# Substitutions in a minibinder against a zinc finger CGNR domain-containing protein

The target was a zinc finger CGNR domain-containing protein from Paenibacillus.

Target sequence: MLWDDFVNSEWHDWRGSGRSEDRLGQEKWLHWFMQQEQVTAPDLPSQKELDELRELRSFLLDLIRHIASGEAVTSYQVDILNEWMAKAPVYRKLSQSADQAIHLSYFPENANWTQVMAEISASFASTLEKGDLSRIRICDNPDCLWVYYDDTRNRSKRYCDDKMCGNLMKVRRFRAKKKLSSSPSNSSMPKAEEEL

Starting binder sequence: MTAFELLEKYGGPAADRQVHHVSKLRRQLKRRTDSEAAKAALDRLYDQFFEAMGLAVANGATDDELFEIKEAYSRLMREVYRAAQ

Co-folded model of the target and the binder:
């Protein structure tokens, strides 16, 4: 989705090194983002546009933390999201798919970063309307903080990726048990915490 | 050494960017299909990609080589998705 790619433009080193990157200032990442999400803007935002993009990201991350904590979205938060969406217009247009189906669609008027910020905000608004908000999660690794969608049947996914933070936490638990015993180190330890 | 151990030890921001990209693409495509076979194939492609990245960083791959691995697996994932439409 446009909004989750956008908020994850802030990267933290899941290994715990304390390193981070703000990808919003990186031309290669911005090109990838625009191409991946099919949005059009100049190669780089101005400094003012970059500051606004960071402001939008901070707002969305705070709203995501609010939702992930189990709190209901407030009318105040909706009003702020509406202000972001109101920054740029859309055209109504009939579109026709390859199977001749007709759809009423909304297209951005401008190819600039203000329009992209309105489109990011609209993508989050669509998630508030149509999505399963209980699946919007923040990685339980405090060094990572990656925002992800939990697609498991039971909503049991605690980490952004099973092979990165998921494996890291399994290794940390195994190393802690090894300090208390002479058992061989084994990356295949299957034991999950079963308490409660 | 597992691919996880290789990426933990020898990886860096460039490798992590490629892994996050493919992980994200996998999740996006899995959400857009109802095919359980396609979902399973996307997961297998991610497993193979992760192994390839671990090996690449252990062998001192350049940023361009890591990017090429990401592009190859991203193309394969899109083909799996299209075939399930």
């Amino acid at each position: 989705m446009l909004w989750d790619d956008f908020v994850n433009s802030e990267w933290h080193d899941w290994r715990g090194s304390g390193r981070s990157e703000d990808r919003l200032g990186q031309e290669k990442w911005l090109h990838w983002f625009m191409q991946q999400e099919q949005v059009t803007a100049p190669d780089l935002p101005s400094q003012k546009e970059l500051d606004e993009l960071r402001e939008l990201r901070s707002f969305l991350l705070d709203l995501i933390r609010h939702i992930a904590s189990g709190e209901a979205v407030t009318s105040y938060q909706v009003d702020i999201l509406n202000e972001w969406m109101a920054k740029a217009p859309v055209y109504r247009k009939l579109s026709q798919s390859a199977d001749q189906a007709i759809h009423l669609s909304y297209f951005p008027e401008n190819a600039n970063w203000t329009q992209v910020m309105a489109e990011i905000s609209a993508s989050f608004a669509s998630t508030l309307e149509k999505g399963d908000l209980s699946r919007i999660r923040i990685c339980d690794n405090p060094d990572c903080l990656w925002v992800y969608y939990d697609d498991t049947r039971n909503r049991s996914k605690r980490y952004c990726d099973d092979k990165m933070c998921g494996n890291l936490m399994k290794v940390r638990r195994f190393r802690a048990k090894k300090k208390l015993s002479s058992s061989p180190s084994n990356s295949s330890m299957p034991k999950a915490e079963e308490e409660l | 050494m597992t691919a996880f151990e290789l990426l933990e030890k020898y990886g860096g921001p460039a490798a992590d960017r490629q892994v996050h990209h493919v992980s994200k693409l996998r999740r996006q495509l899995k959400r857009r299909t109802d095919s359980e076979a396609a979902k399973a194939a996307l997961d297998r492609l991610y497993d193979q990609f992760f192994e390839a990245m671990g090996l690449a960083v252990a062998n001192g791959a350049t940023d361009d080589e890591l990017f090429e691995i990401k592009e190859a697996y991203s193309r394969l994932m899109r083909e799996v998705y299209r075939a399930a439409q």

Nothing was measured; all structures and effects on binding were computational predictions.

## Y46V

Relative to the starting binder, Y to V at position 46 weakened the predicted association with the target. In binder helix 3, Y46 had hydrogen-bonded to target D161 and rested against target K163. Valine, shorter and without a hydroxyl, kept neither contact, which probably explained the loss. The starting binder remained the working design.

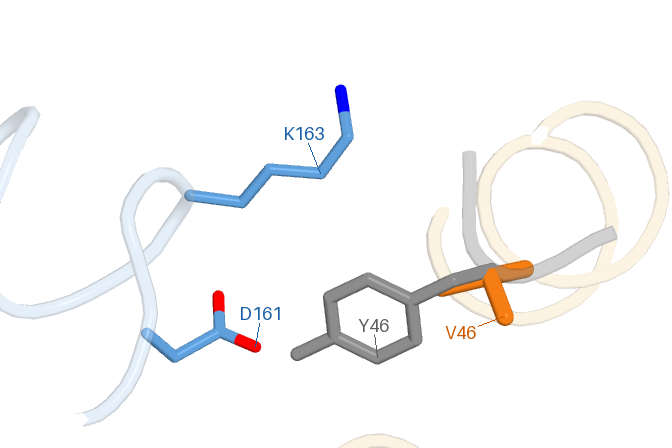
Y46V beside target D161 and K163, with the old side chain in gray, the new one in orange and target residues in blue. Only one of the repeated predictions is pictured each time, with dashes for its possible hydrogen bonds; the discussion ignores those that don't recur across predictions.

## E8Y and D47Y

The design with E to Y at position 8 and D to Y at position 47 was expected to bind far more weakly than the working design. Binder E8 (helix 1) had made a backbone hydrogen bond to target R15, and binder D47 (helix 3) a salt bridge to target K163. Losing that charge pair may have contributed, but the complex could not be modelled reliably. Neither substitution was kept.

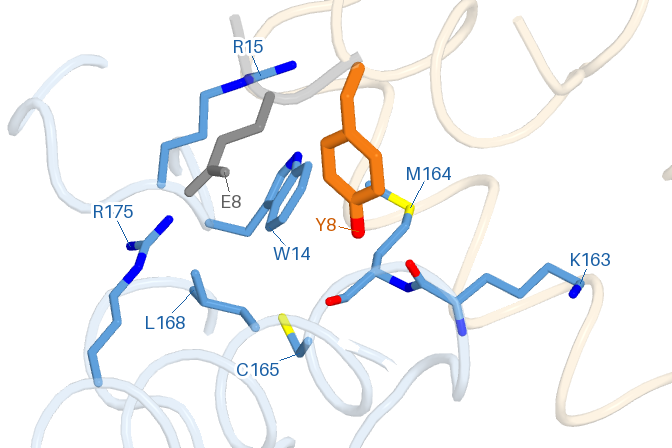
E8Y overlaid on the earlier pose, near target W14, R15 and R175.

## F4L and D16W

With F to L at position 4 and D to W at position 16, the binder was predicted to fall far short of the working design. Binder F4 (helix 1) had lain against target W14, N167, L168 and V171. Binder D16 (helix 2) had hydrogen-bonded to target W14 and paired with target R15, whose charge tryptophan could not complement. No dependable pose emerged, the two effects could not be separated, and both substitutions were dropped.

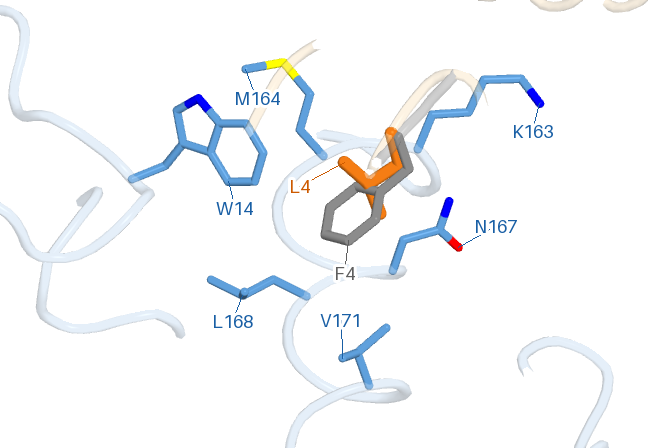
F4L overlaid on the earlier pose, near target W14, N167, L168 and V171.

## G54A and L76R

Between the working design and one with G to A at position 54 and L to R at position 76, the better predicted binder was the new design. Neither position, in helices 3 and 4 respectively, engaged the target consistently before or after, so contacts did not explain the gain. Alanine favors helices more than glycine and may have steadied the fold, but it was not tested alone. Both substitutions entered the working design.

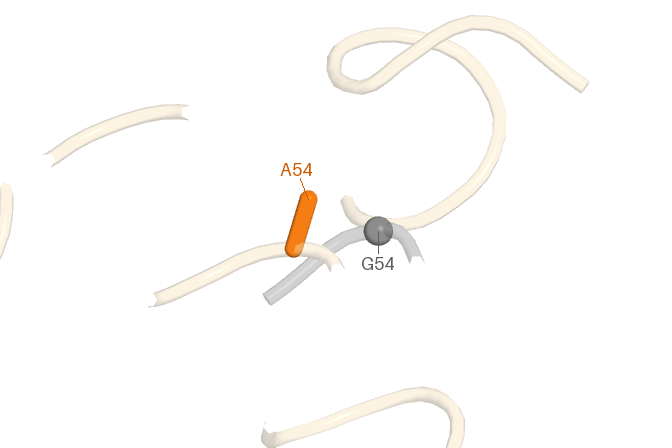
G54A, with no target residue near enough to draw.

## R31Q and Y46N

Compared with the working design, R to Q at position 31 and Y to N at position 46 greatly weakened the modelled association. Binder R31 (helix 2) had sat near the like-charged target R135, whereas glutamine just grazed target D151. Binder N46 lost the hydrogen bond to target D161 and scarcely reached target K163. That loss plausibly outweighed any relief of repulsion, and the pair was discarded.

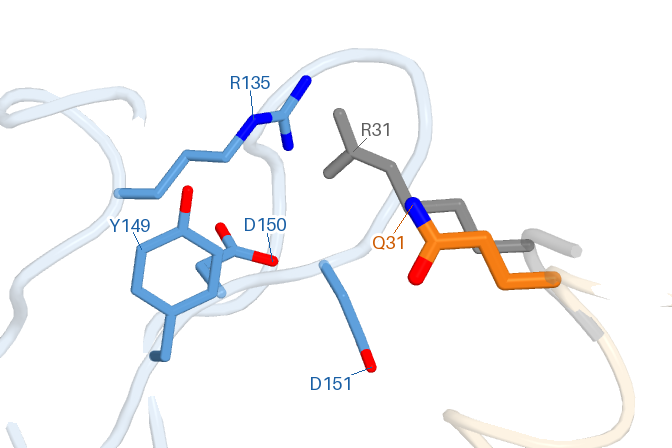
R31Q near target R135, Y149, D150 and D151.

## F50D

The design with F to D at position 50 was predicted to bind much more weakly than the working design. Both side chains, in helix 3, lay against target K163, and binder R31 even gained a salt bridge to target D151. The site apparently preferred a broad nonpolar surface along the lysine's hydrocarbon stem to another negative charge. Binder F50 was retained.

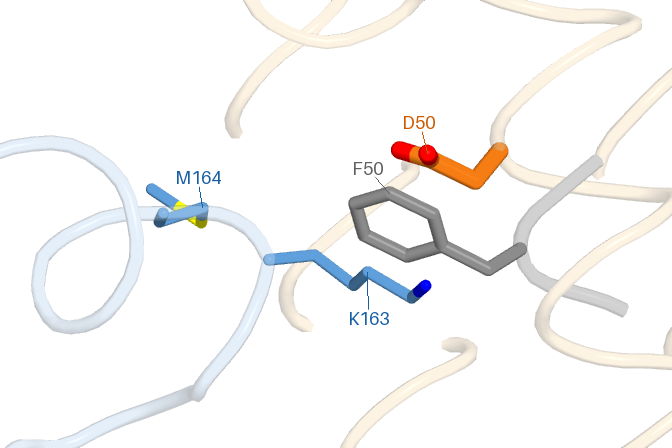
F50D beside target K163 and M164.

## T2K, E8Y, D16A and F50Q

With T to K at position 2, E to Y at position 8, D to A at position 16 and F to Q at position 50, the binder was expected to underperform the working design badly. Binder T2, in a loop, had made no lasting target contact. Alanine removed the carboxylate that had engaged target W14 and R15, and glutamine removed the ring beside target K163. Either could have mattered, but the pose was too uncertain to tell. None was kept.

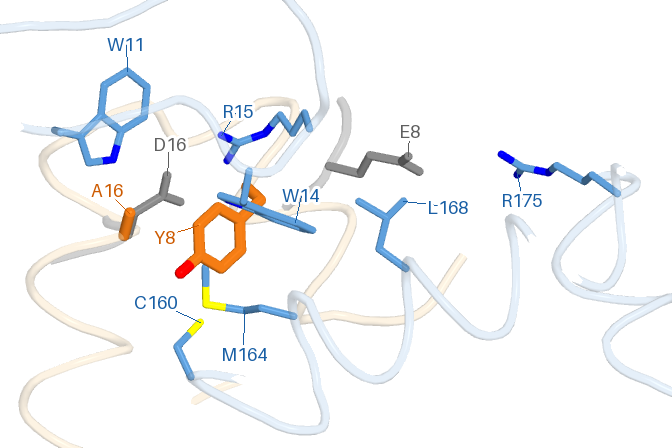
E8Y and D16A overlaid on the earlier pose, near target W11, W14, R15 and M164.

## E8L and P13L

Of the working design and one with E to L at position 8 and P to L at position 13, the better predicted binder was the working design. Binder L8 kept the backbone hydrogen bond to target R15 and added packing against target W14 and R15. Binder L13 (helix 2) still met target W11 but lost proline's backbone hydrogen bond to target R23. Proline's rigidity may have positioned that backbone. The pair was set aside.

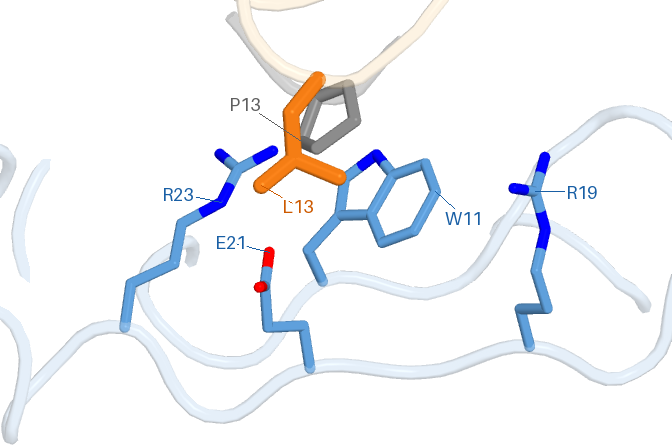
P13L among target W11, R19, E21 and R23.

## L6K, Y10H, R26M and A54V

Relative to the working design, L to K at position 6, Y to H at position 10, R to M at position 26 and A to V at position 54 sharply weakened the predicted association. These positions in helices 1 to 3 had held no stable target contacts, and the new design could not be placed reliably. Contacts offered no explanation, though the binder's own fold may have suffered. All were rejected.

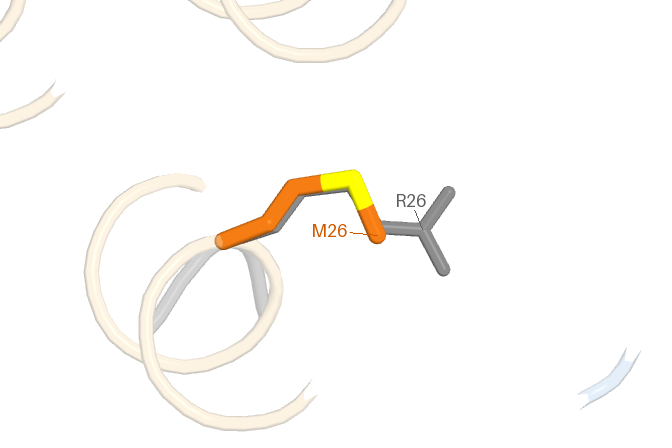
R26M, with no target residue within drawing range.

## E5D and Y46F

The design with E to D at position 5 and Y to F at position 46 was expected to bind more weakly than the working design. Binder position 5 (helix 1) stayed out of regular contact with the target. Binder F46 lay against target D161 and K163 but could not hydrogen-bond to D161. The missing hydroxyl was the likelier cause, although it was not isolated. Neither substitution was adopted.

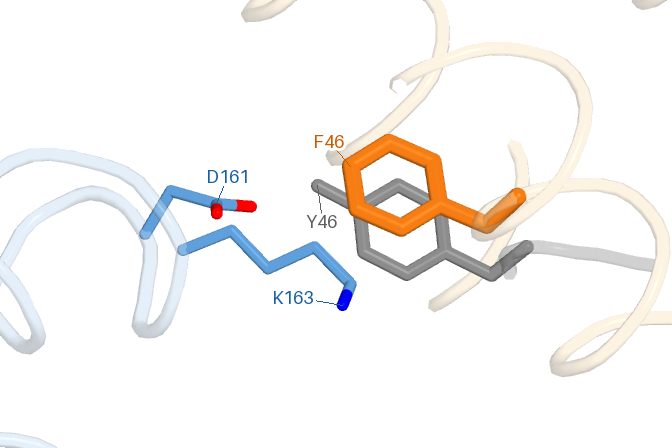
Y46F beside target D161 and K163.

## H20V and F50W

With H to V at position 20 and F to W at position 50, the binder was predicted to trail the working design by a wide margin. Binder H20 (helix 2) had nestled against target W146, C160 and M164, of which valine reached only W146. Binder W50 touched target K163 and M164, while binder D16 lost contact with that methionine. A gap at position 20 or crowding at position 50 could have been responsible. Both were dropped.

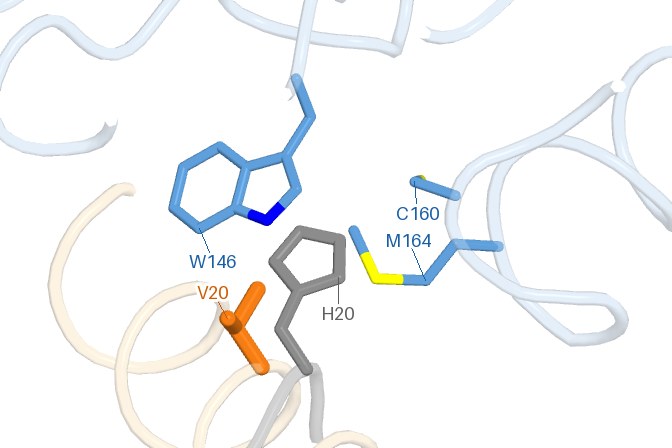
H20V near target W146, C160 and M164.

## R44E

Between the working design and one with R to E at position 44, neither was clearly the better predicted binder. This helix 3 position had no persistent target contact with either residue, which probably made the charge reversal tolerable. Binder R44 stayed.

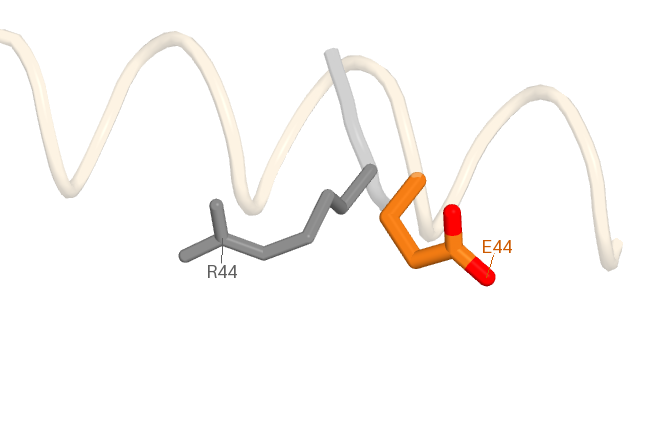
R44E, with no target residue close enough to show.

## F4R, A14L, Q28R and D63N

Against the working design, F to R at position 4, A to L at position 14, Q to R at position 28 and D to N at position 63 weakened the computed association. Binder R4 kept the contacts with target W14, N167 and L168 and added a hydrogen bond to N167. The other positions at most brushed the target. Placing a charge on a largely nonpolar patch may have cost more than the new bond returned. The set was not kept.

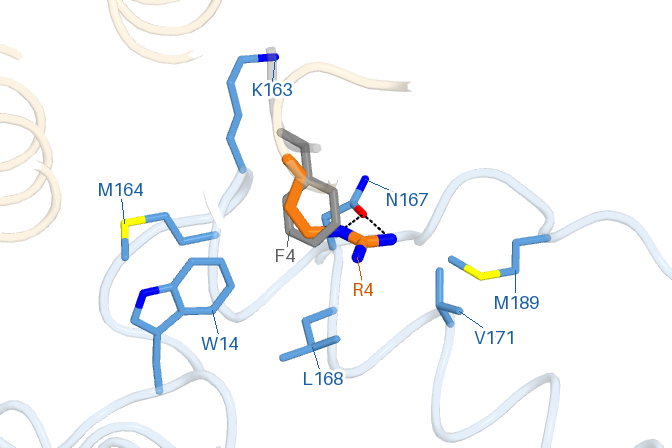
F4R near target W14, N167, L168 and V171.

## R17L

The design with R to L at position 17 was predicted to bind more strongly than the working design. Binder R17 (helix 2) had leaned on target W32 but sat near the positive target R23. Leucine lay against both target W29 and W32, and binder E8 gained a salt bridge to target R175. Less repulsion and better hydrophobic packing probably accounted for the gain. Binder L17 was carried forward.

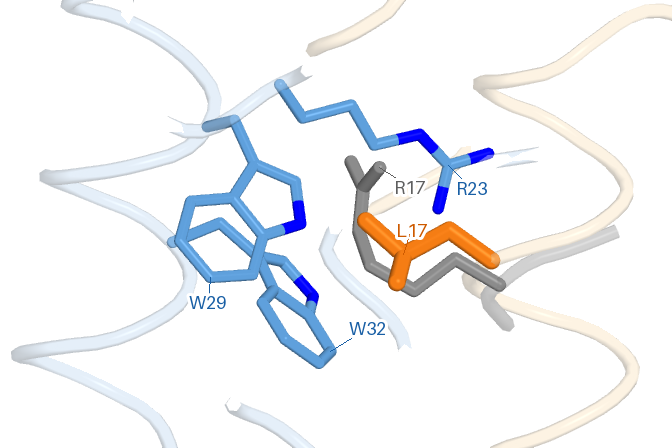
R17L among target R23, W29 and W32.

## E8L, V22A, L55E and F67E

With E to L at position 8, V to A at position 22, L to E at position 55 and F to E at position 67, the binder was expected to outbind the working design. Binder L8 traded the salt bridge to target R175 for packing against target W14 and R15, keeping its backbone hydrogen bond. Binder E67 (helix 4) exchanged contact with target W32 for a salt bridge to target K28. Binder positions 22 and 55 made no regular target contact.

Elsewhere, binder L7 gained target W14, binder L17 shifted from target W32 to R23, and binder H21 and R27 lost polar links to target Q36 and D151, respectively. No single substitution could be credited, though the result suggested that L13 had been the liability when paired earlier with L8. All four joined the working design.

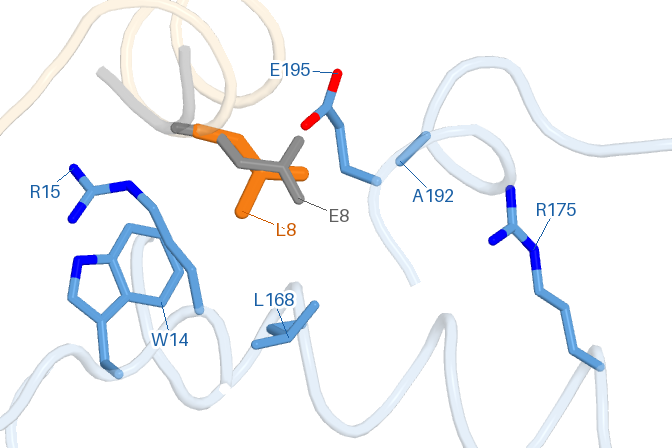
E8L near target W14, R15, L168 and R175.

## Y46K

Relative to the working design, Y to K at position 46 greatly weakened the predicted association. Lysine formed a salt bridge to target D161 but lost tyrosine's packing against target D161 and K163. Binder D16 and H20 also lost target M164, and binder R27 lost its hydrogen bond to the backbone of target C160. A flexible charged chain seemed a poor replacement for the rigid ring, and Y46 was retained.

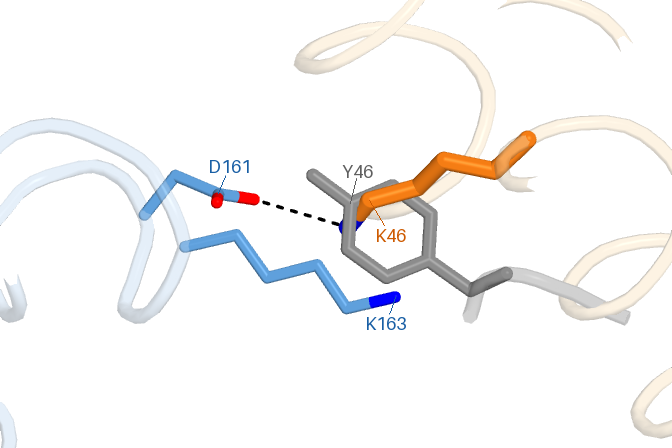
Y46K beside target D161 and K163.

## K9H, R27E, D64A and K70I

The design with K to H at position 9, R to E at position 27, D to A at position 64 and K to I at position 70 was expected to bind about as well as the working design. Binder E27 (helix 2) removed a like charge beside target K157 but lost the hydrogen bond to target C160. Binder A64 (helix 4) gave up a salt bridge to target K28, while positions 9 and 70 had little or no target contact. Gains and losses may have cancelled, and the working design stood.

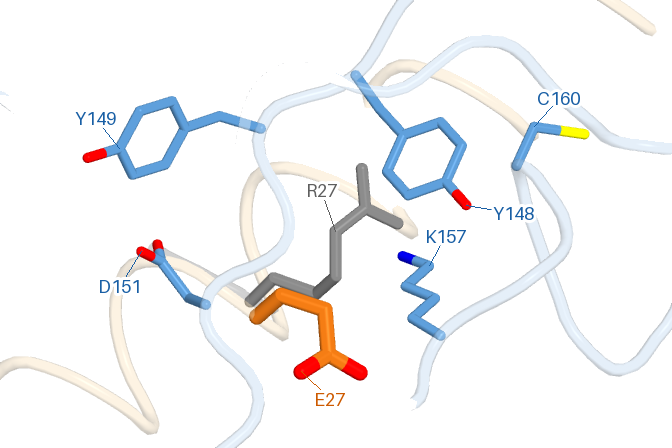
R27E near target D151, K157 and C160.

## The final design and the target's preferences

The best design carried E8L, R17L, V22A, G54A, L55E, F67E and L76R, and was predicted to bind far better than the starting binder.

Final sequence: MTAFELLLKYGGPAADLQVHHASKLRRQLKRRTDSEAAKAALDRLYDQFFEAMAEAVANGATDDELEEIKEAYSRRMREVYRAAQ

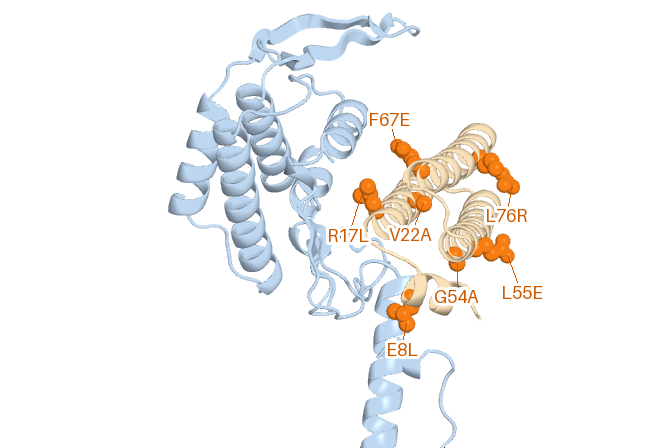
The final complex, with the target in pale blue, the binder in pale orange and side chains that differ from the start as orange spheres.

Around target D161, K163 and M164, the predictions favored a ring with a hydroxyl at binder Y46 and a nonpolar ring at F50. They also favored leucine over arginine at binder position 17, beside target R23 and W29. Single substitutions supported these preferences.

Less directly, combined substitutions pointed to hydrophobic binder F4 and L8 against target W14, rigid binder P13 near target W11, and the ring of binder H20 against target W146, C160 and M164. Charge pairs completed the modelled interface: binder D16 with target R15, binder K24 with target D4 and D5, binder D47 with target K163, and binder D64 and E67 with target K28.

The predictions disfavored designs that put charges at binder positions 4, 46 or 50, even when a new polar contact formed, and those that removed the acids at 16 or 47. They also argued against assuming that positions outside the interface were free to vary.